# Side-chain choices for a nanobody against a Halanaerobium Se/S carrier-like protein

The target is a putative Se/S carrier protein-like domain-containing protein from Halanaerobium, possibly one domain of it: MKANKEKLILFQSTHHSIKAKNILSNNELKFRTTAVPPVISSDCGSAISTEVELEVLKRLFDKNNILVEAIYSFKKNNGNKEYKKIYNRD

The starting binder is a 117-residue nanobody (VHH): EVQLVESGGGLVQPGRSLTLSCAASGFFSVANIYGWYRQAPGKQRELVAAIFRDLIAYADSVKGRFTISRDNAKNSIYLQMNSLRPEDTALYYCAASNQRRGSKTYWGQGTQVTVSS

This is the structural model for those sequences.
């Protein structure tokens, strides 16, 4: 039984990803910077990976005017990672 | 290590209220996010409410009906559940998470809430 699944967060711009990193760091919340998986986007941008609860992330980013493009959860299926979009600006 | 014990569950009629309590012992201060989760039979566990410092978040399904609170003096976390509906029936878990380092989540044993006429 797991509540804190690892999530991948894509931001609308580099400005927002930097702001998000700073806000997460200032709140002592664990995260990693990682590359956007090619299966999600052909862009070579970066994303943030974290196990912070989704609803807390949404409230924190909204409070700080951080624009998220999308949030994905993922799990292994037959040895491959399958990504599921769990939040979308659109 | 944090130990969590839930209480306050039971069988209630729709429209009634319940208060769940979660007593934390051990190293209460090592956790920085506290929450209530629930799991109905055949469903995935879902967040009900979380508290992180002064930030509070609710699942959309309980917003306006449930209230999470924390009493640091008693090392306890509460969930006030008002206007209960049959779809709130689930096993409710208290959780404490340390997100600073090592991402460790501690779980209680759960307390059953059943809403039925």
């Amino acid at each position: 039984m797991k509540a804190n699944k690892e999530k991948l967060i894509l931001f609308q711009s580099t400005h927002h990803s930097i702001k998000a990193k700073n806000i997460l760091s200032n709140n002592e919340l664990k995260f990693r910077t990682t590359a956007v998986p090619p299966v999600i986007s052909s862009d070579c941008g970066s994303a943030i990976s974290t196990e912070v609860e989704l609803e807390v992330l949404k409230r924190l980013f909204d409070k700080n005017n951080i624009l998220v493009e999308a949030i994905y959860s993922f799990k292994k299926n037959n040895g491959n990672k399958e990504y599921k979009k769990i939040y979308n600006r659109d | 290590e944090v130990q969590l014990v839930e209480s306050g569950g039971g069988l209630v009629q729709p429209g009634r209220s319940l208060t769940l309590s979660c007593a934390a012992s051990g190293f209460f201060s090592v956790a920085n996010i506290y929450g209530w989760y629930r799991q109905a039979p055949g469903k995935q566990r879902e967040l009900v409410a979380a508290i992180f410092r002064d930030l509070i978040a609710y699942a959309d399904s309980v917003k306006g009906r449930f209230t999470i609170s924390r009493d640091n003096a008693k090392n306890s976390i509460y969930l006030q559940m008002n206007s209960l509906r049959p779809e709130d029936t689930a096993l409710y878990y208290c959780a404490a998470s340390n997100q600073r380092r090592g991402s460790k989540t501690y779980w209680g044993q759960g307390t059953q809430v059943t809403v039925s006429s």

The site combines target loop residues K5, E28 to K30 and E51 to E53 with helical residues including N27, E55, V56, R59, L60 and K63. Hydrophobic side chains therefore sit among many charged ones.

Numbering is sequential along each chain rather than by an antibody scheme, and residues below belong to the binder unless marked as the target's. All structures and binding effects here are computed, and only experiments could confirm them.

## CDR2 and CDR3 across the site

The first variant pairs F52L in CDR2 with Q99W in CDR3 and is predicted to be beneficial. The smaller L52 keeps the phenylalanine's contacts with target N27 and L29 but not V56, while W99 lies against target E51 instead of L29 and V52. N32 gains a hydrogen bond to the target E28 backbone, and R53, T105 and W107 each lose a contact. Neither replacement can be credited alone, and both enter the working design.

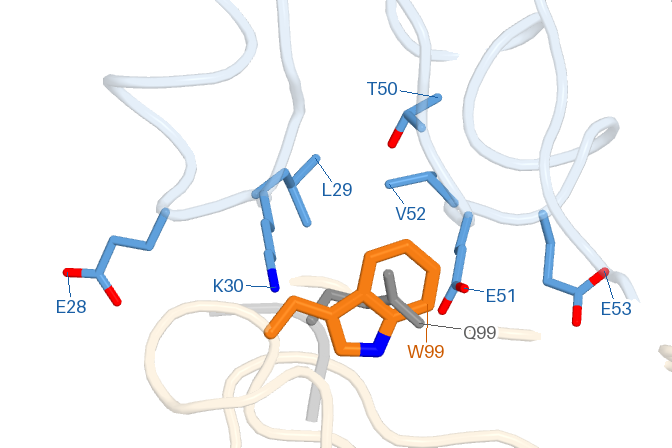
Q99W beside target E28 to K30 and T50 to E53, with the old side chain gray, the new one orange and target residues blue. These views use one predicted model apiece and draw its polar contacts as dashes; the text counts only contacts that most of the models share.

With L55Q in CDR2, the nanobody is far less likely to bind, by the model. L55 rests against target R59 and L60, whereas the glutamine variant cannot be placed reliably. A polar amide is probably a poor partner for a leucine and the aliphatic stem of an arginine. L55 stays.

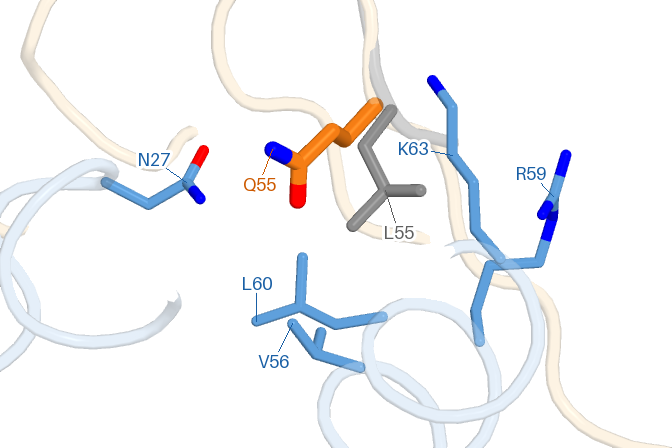
L55Q overlaid on the earlier design's pose, near target N27, V56, R59, L60 and K63.

Combining A57N in CDR2 with S103K in CDR3 is predicted to be strongly deleterious. A57 sits against target E55 and V56, and S103 only grazes target K30 and E51. The variant has no dependable pose, so crowding at position 57 is just one possibility, and the lysine could also be responsible. Neither is kept.

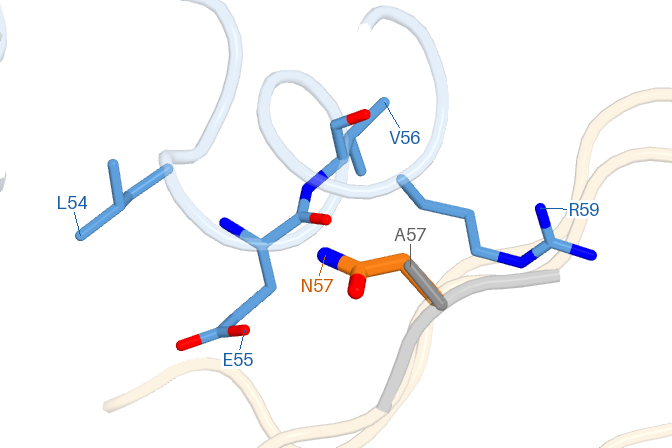
A57N overlaid on the earlier design's pose, with target L54, E55, V56 and R59.

Y34M with L55V makes binding less likely, by the model. Position 34 in CDR1 has no lasting target contact with either side chain. The shorter V55 still meets target R59 but no longer L60, which suggests that hydrophobic reach matters, although an indirect effect of M34 cannot be excluded. The working design is unchanged.

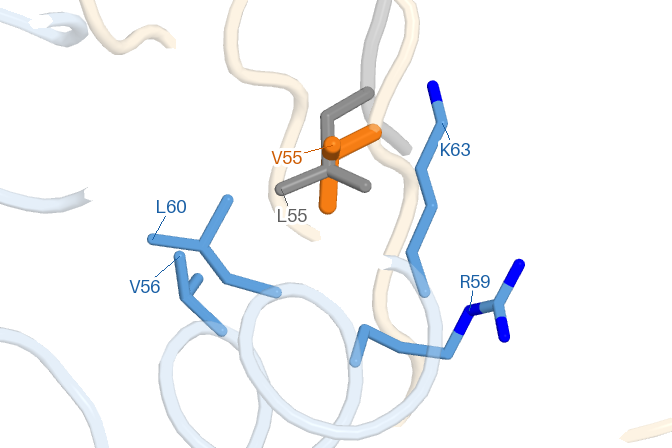
L55V beside target V56, R59, L60 and K63.

## CDR3 and the target loops

The pair W99Y and R100S is predicted to be beneficial. Where tryptophan leans on target E51, Y99 contacts target L29, E51 and V52 and forms a main-chain hydrogen bond with the target K30 backbone. S100 gives up the arginine's salt bridge to target E28 and only brushes that loop. Meanwhile A57 reaches target R59, and S103 settles against target E51 with a hydrogen bond. A closer loop fit may outweigh the lost charge pair, and both replacements carry forward.

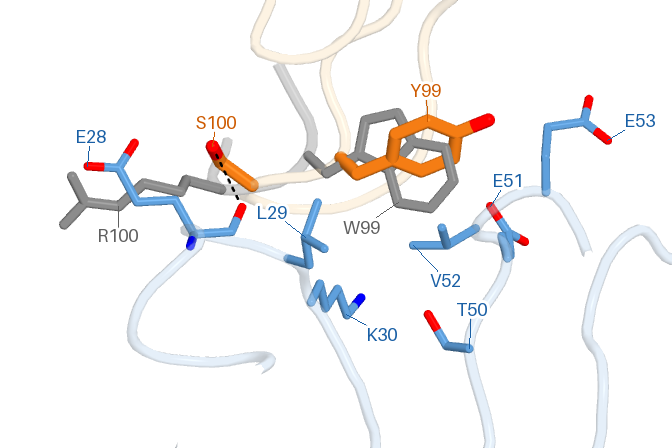
W99Y and R100S with target E28 to K30 and T50 to E53.

S103T comes out neutral in the prediction. Threonine preserves both the hydrogen bond and the packing with target E51, and its extra methyl group seems to add nothing. Serine stays.

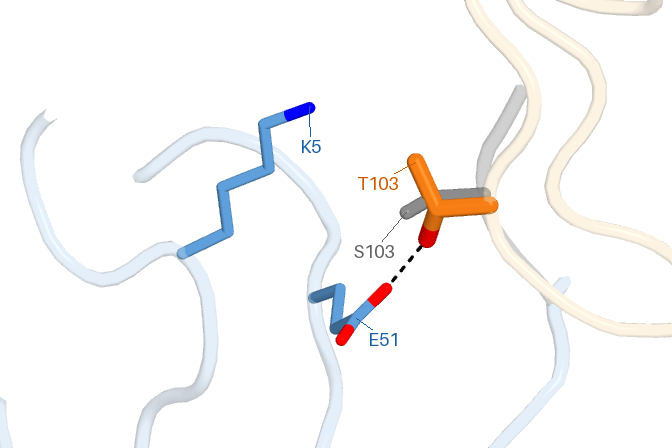
S103T beside target K5 and E51.

## CDR2 and the target helices

A variant carrying L52Y and L55I is less likely to bind, by the model. Y52 exchanges leucine's packing against target N27 for a hydrogen bond to that residue's backbone and contact with target L29. I55 holds target R59 and L60 but loses K63. R53 gains a salt bridge to target E28, while N32 loses its bond to that residue and A57 leaves target R59. Tyrosine's bulk or isoleucine's branching near the backbone could be shifting the fit, and both are dropped.

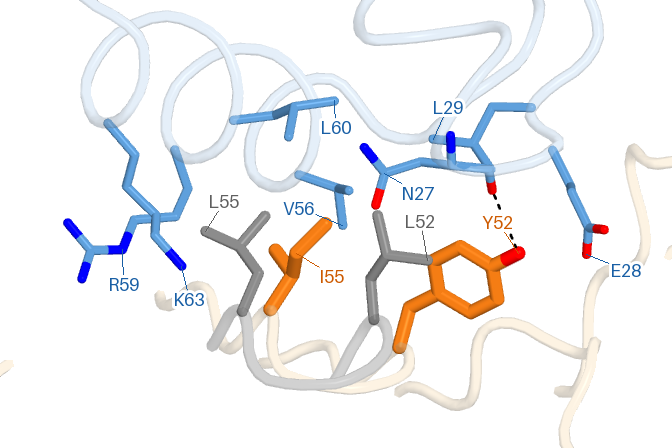
L55I and L52Y among target N27 to L29, V56, R59, L60 and K63.

## CDR3 positions 101 and 103

R101V leaves the modelled likelihood of binding about the same. The arginine makes only glancing contact with target K30, and the valine hydrogen-bonds to it through the backbone. Neither side chain appears to contribute much, and R101 remains.

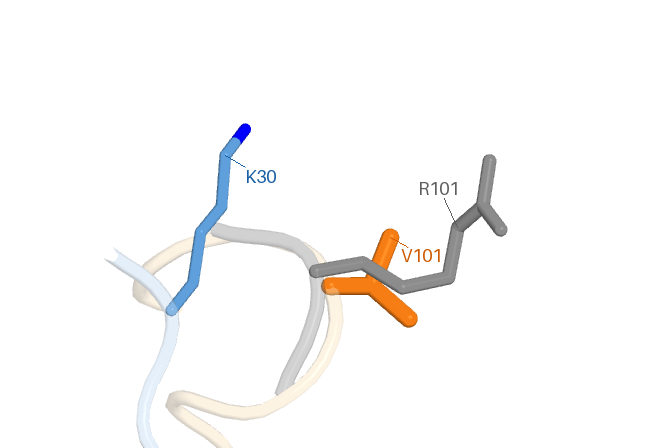
R101V next to target K30.

S103A is also predicted to be neutral. Alanine still touches target E51 but cannot make serine's hydrogen bond, and I33 picks up contact with target L29. The hydroxyl looks dispensable in this setting, though the working design retains it.

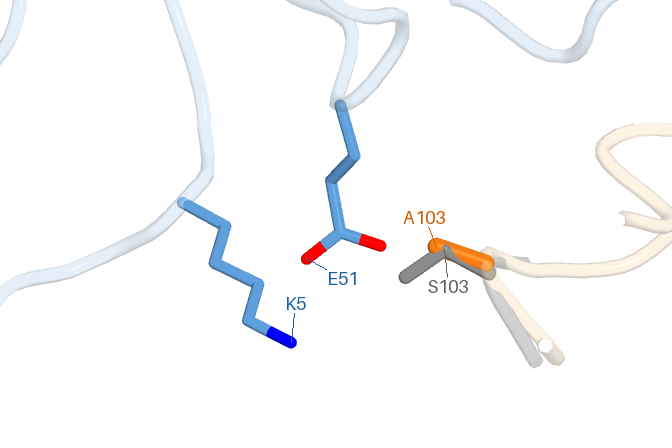
S103A with target K5 and E51.

## Around target L29, V52 and V56

For L55W, the predicted effect is strongly deleterious. Tryptophan keeps leucine's contacts with target R59, L60 and K63 and adds V56. However, A57 comes away from target E55 and V56, and framework L47 from target E53. The large ring plausibly displaces its neighbours, so touching more residues need not mean fitting better. Leucine is retained.

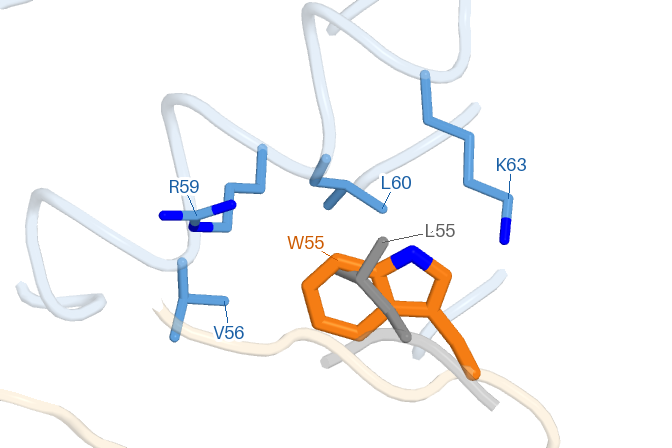
L55W against target V56, R59, L60 and K63.

I33V in CDR1 makes the design more likely to bind, by the model. I33 only skims target L29, V52 and V56, and V33 has no persistent contact, while the S103 backbone gains a hydrogen bond to target K5. Trimming the side chain may let the loops settle, but the contacts give no direct explanation. V33 joins the working design.

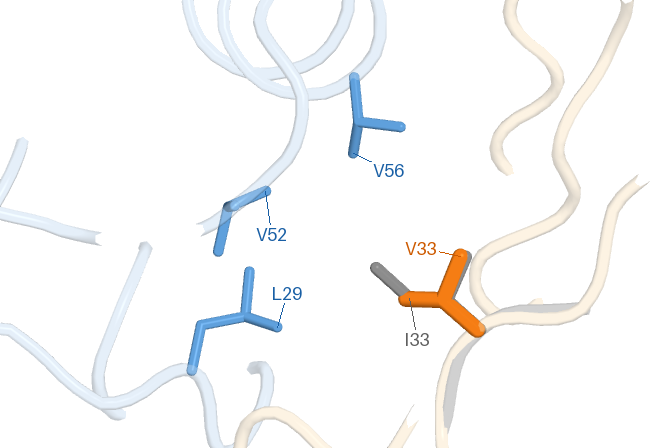
I33V near target L29, V52 and V56.

L52Y together with Y58L, also in CDR2, is predicted to be strongly deleterious. Y52 adds hydrogen bonds to target N27 but loses leucine's contact with target L29, and position 58 grazes target E55 either way. Hydrogen bonds disappear between R53 and target N26, S100 and target E28, and S103 and target K5. Both variants containing Y52 fare worse, which casts suspicion on it without isolating it. Neither replacement is adopted.

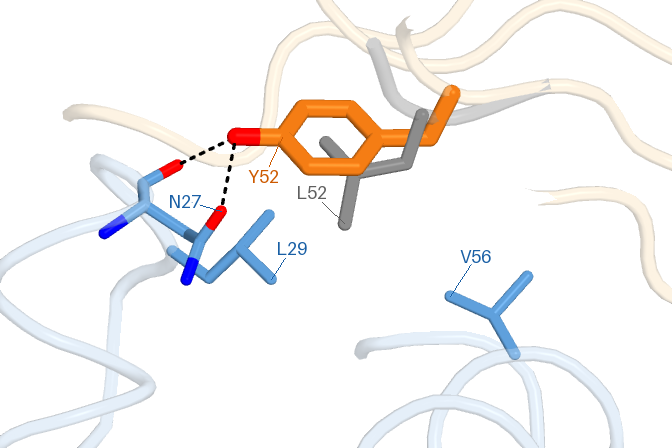
L52Y beside target N27, L29 and V56.

By the model, Y58H with Y99L is far less likely to bind. L99 keeps the contacts with target L29 and V52 and the backbone bond to target K30, but lacks tyrosine's contact with target E51. S103 also loses its hydrogen bonds to target K5. The missing ring at 99 is a plausible cause. Yet H58, like Y58, only skirts target E55, and both variants altering it fare much worse, so Y58 may have a structural role. Both tyrosines stay.

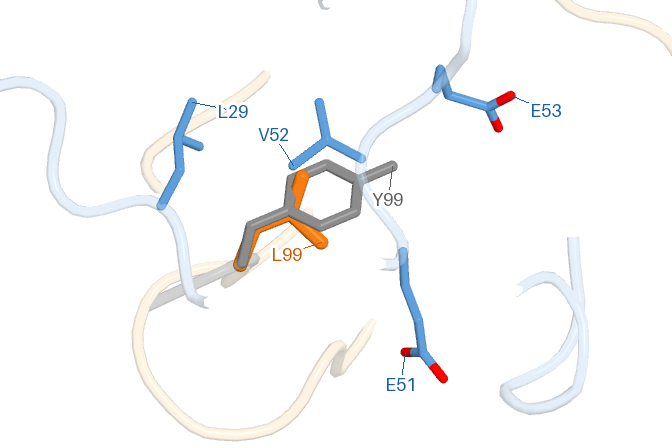
Y99L with target L29, E51, V52 and E53.

## CDR2 positions 56 and 57, and CDR1

I56P is predicted to be beneficial. Isoleucine hardly reaches target R59, whereas the proline's backbone accepts a hydrogen bond from it, and L52 gains contact with target V56 and L60. Proline restricts backbone rotation, so it may hold CDR2 in a shape that suits the helix. It is carried forward.

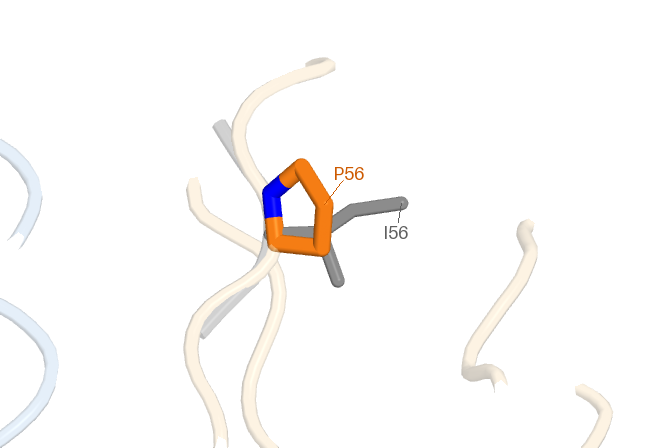
I56P, with no target residue near enough to be drawn.

A57M lowers the modelled likelihood of binding. Methionine meets the same target residues as alanine, E55, V56 and R59, but L52 loses target V56 and framework Y37 loses its packing against target E53. The longer side chain probably nudges the surfaces apart, despite a new hydrogen bond from S100 to the target E28 backbone. A57 stays.

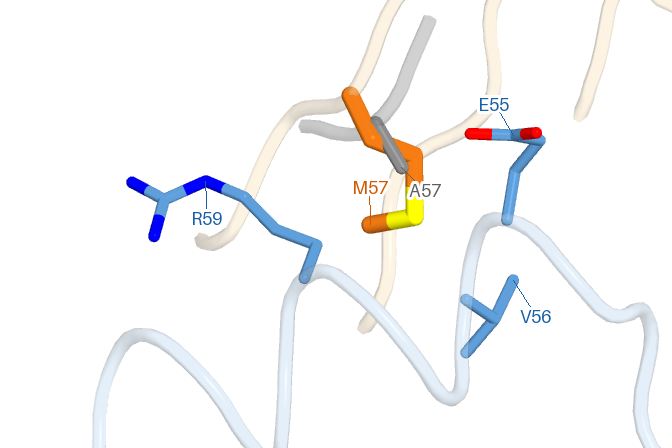
A57M against target E55, V56 and R59.

V30S in CDR1 is predicted to make no real difference. Neither side chain engages the target steadily, and a new contact between R53 and target N27 brings no evident benefit. V30 is kept.

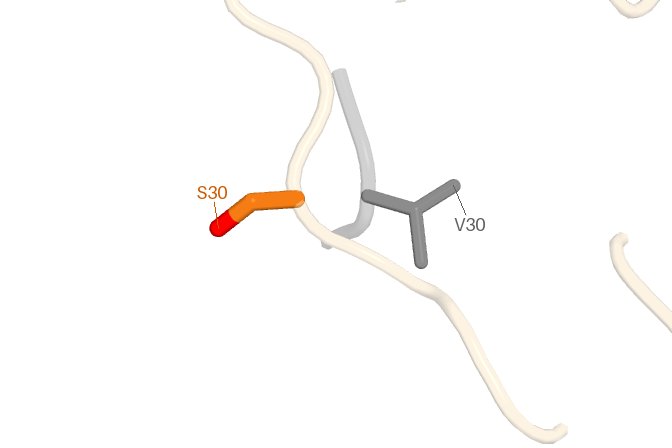
V30S, with no target residue within drawing range.

## The whole interface

The best design carries I33V, F52L, I56P, Q99Y and R100S and is far more likely to bind than the start, by the model, with a confidently predicted interface: EVQLVESGGGLVQPGRSLTLSCAASGFFSVANVYGWYRQAPGKQRELVAAILRDLPAYADSVKGRFTISRDNAKNSIYLQMNSLRPEDTALYYCAASNYSRGSKTYWGQGTQVTVSS

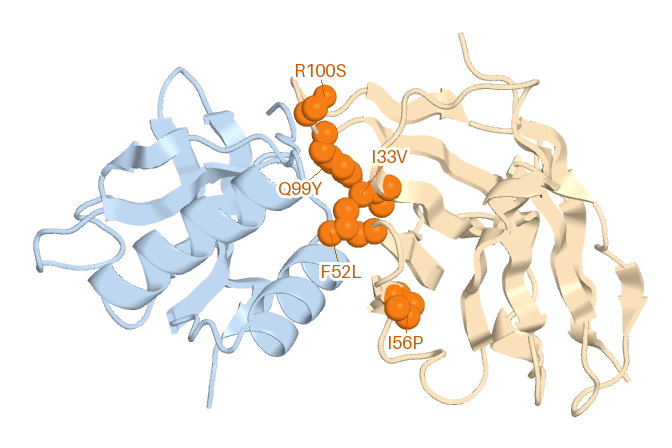
The final complex, with the target pale blue, the binder pale orange and side chains that differ from the start as orange spheres.

Against the target helices, the predictions favor compact hydrophobic side chains in CDR2. L52 covers target N27, L29, V56 and L60, L55 lies along target R59, L60 and K63, P56 offers its backbone to target R59, and A57 stays small. Framework Y37 and L47 add contacts around target E53 and E55.

Against the target loops, they favor tyrosine at 99, spanning target L29, E51 and V52, with backbone hydrogen bonds from positions 99 to 101 to target E28 and K30. Valine is preferred to isoleucine at 33, while 30 and 101 tolerate the replacements tried, and 103 accepts serine, threonine or alanine.

The predictions argue against glutamine or tryptophan at 55 and extra bulk at 57. On the less certain evidence of paired replacements, they also discourage valine or isoleucine at 55, tyrosine at 52, lysine at 103, and giving up Y58 or Y99.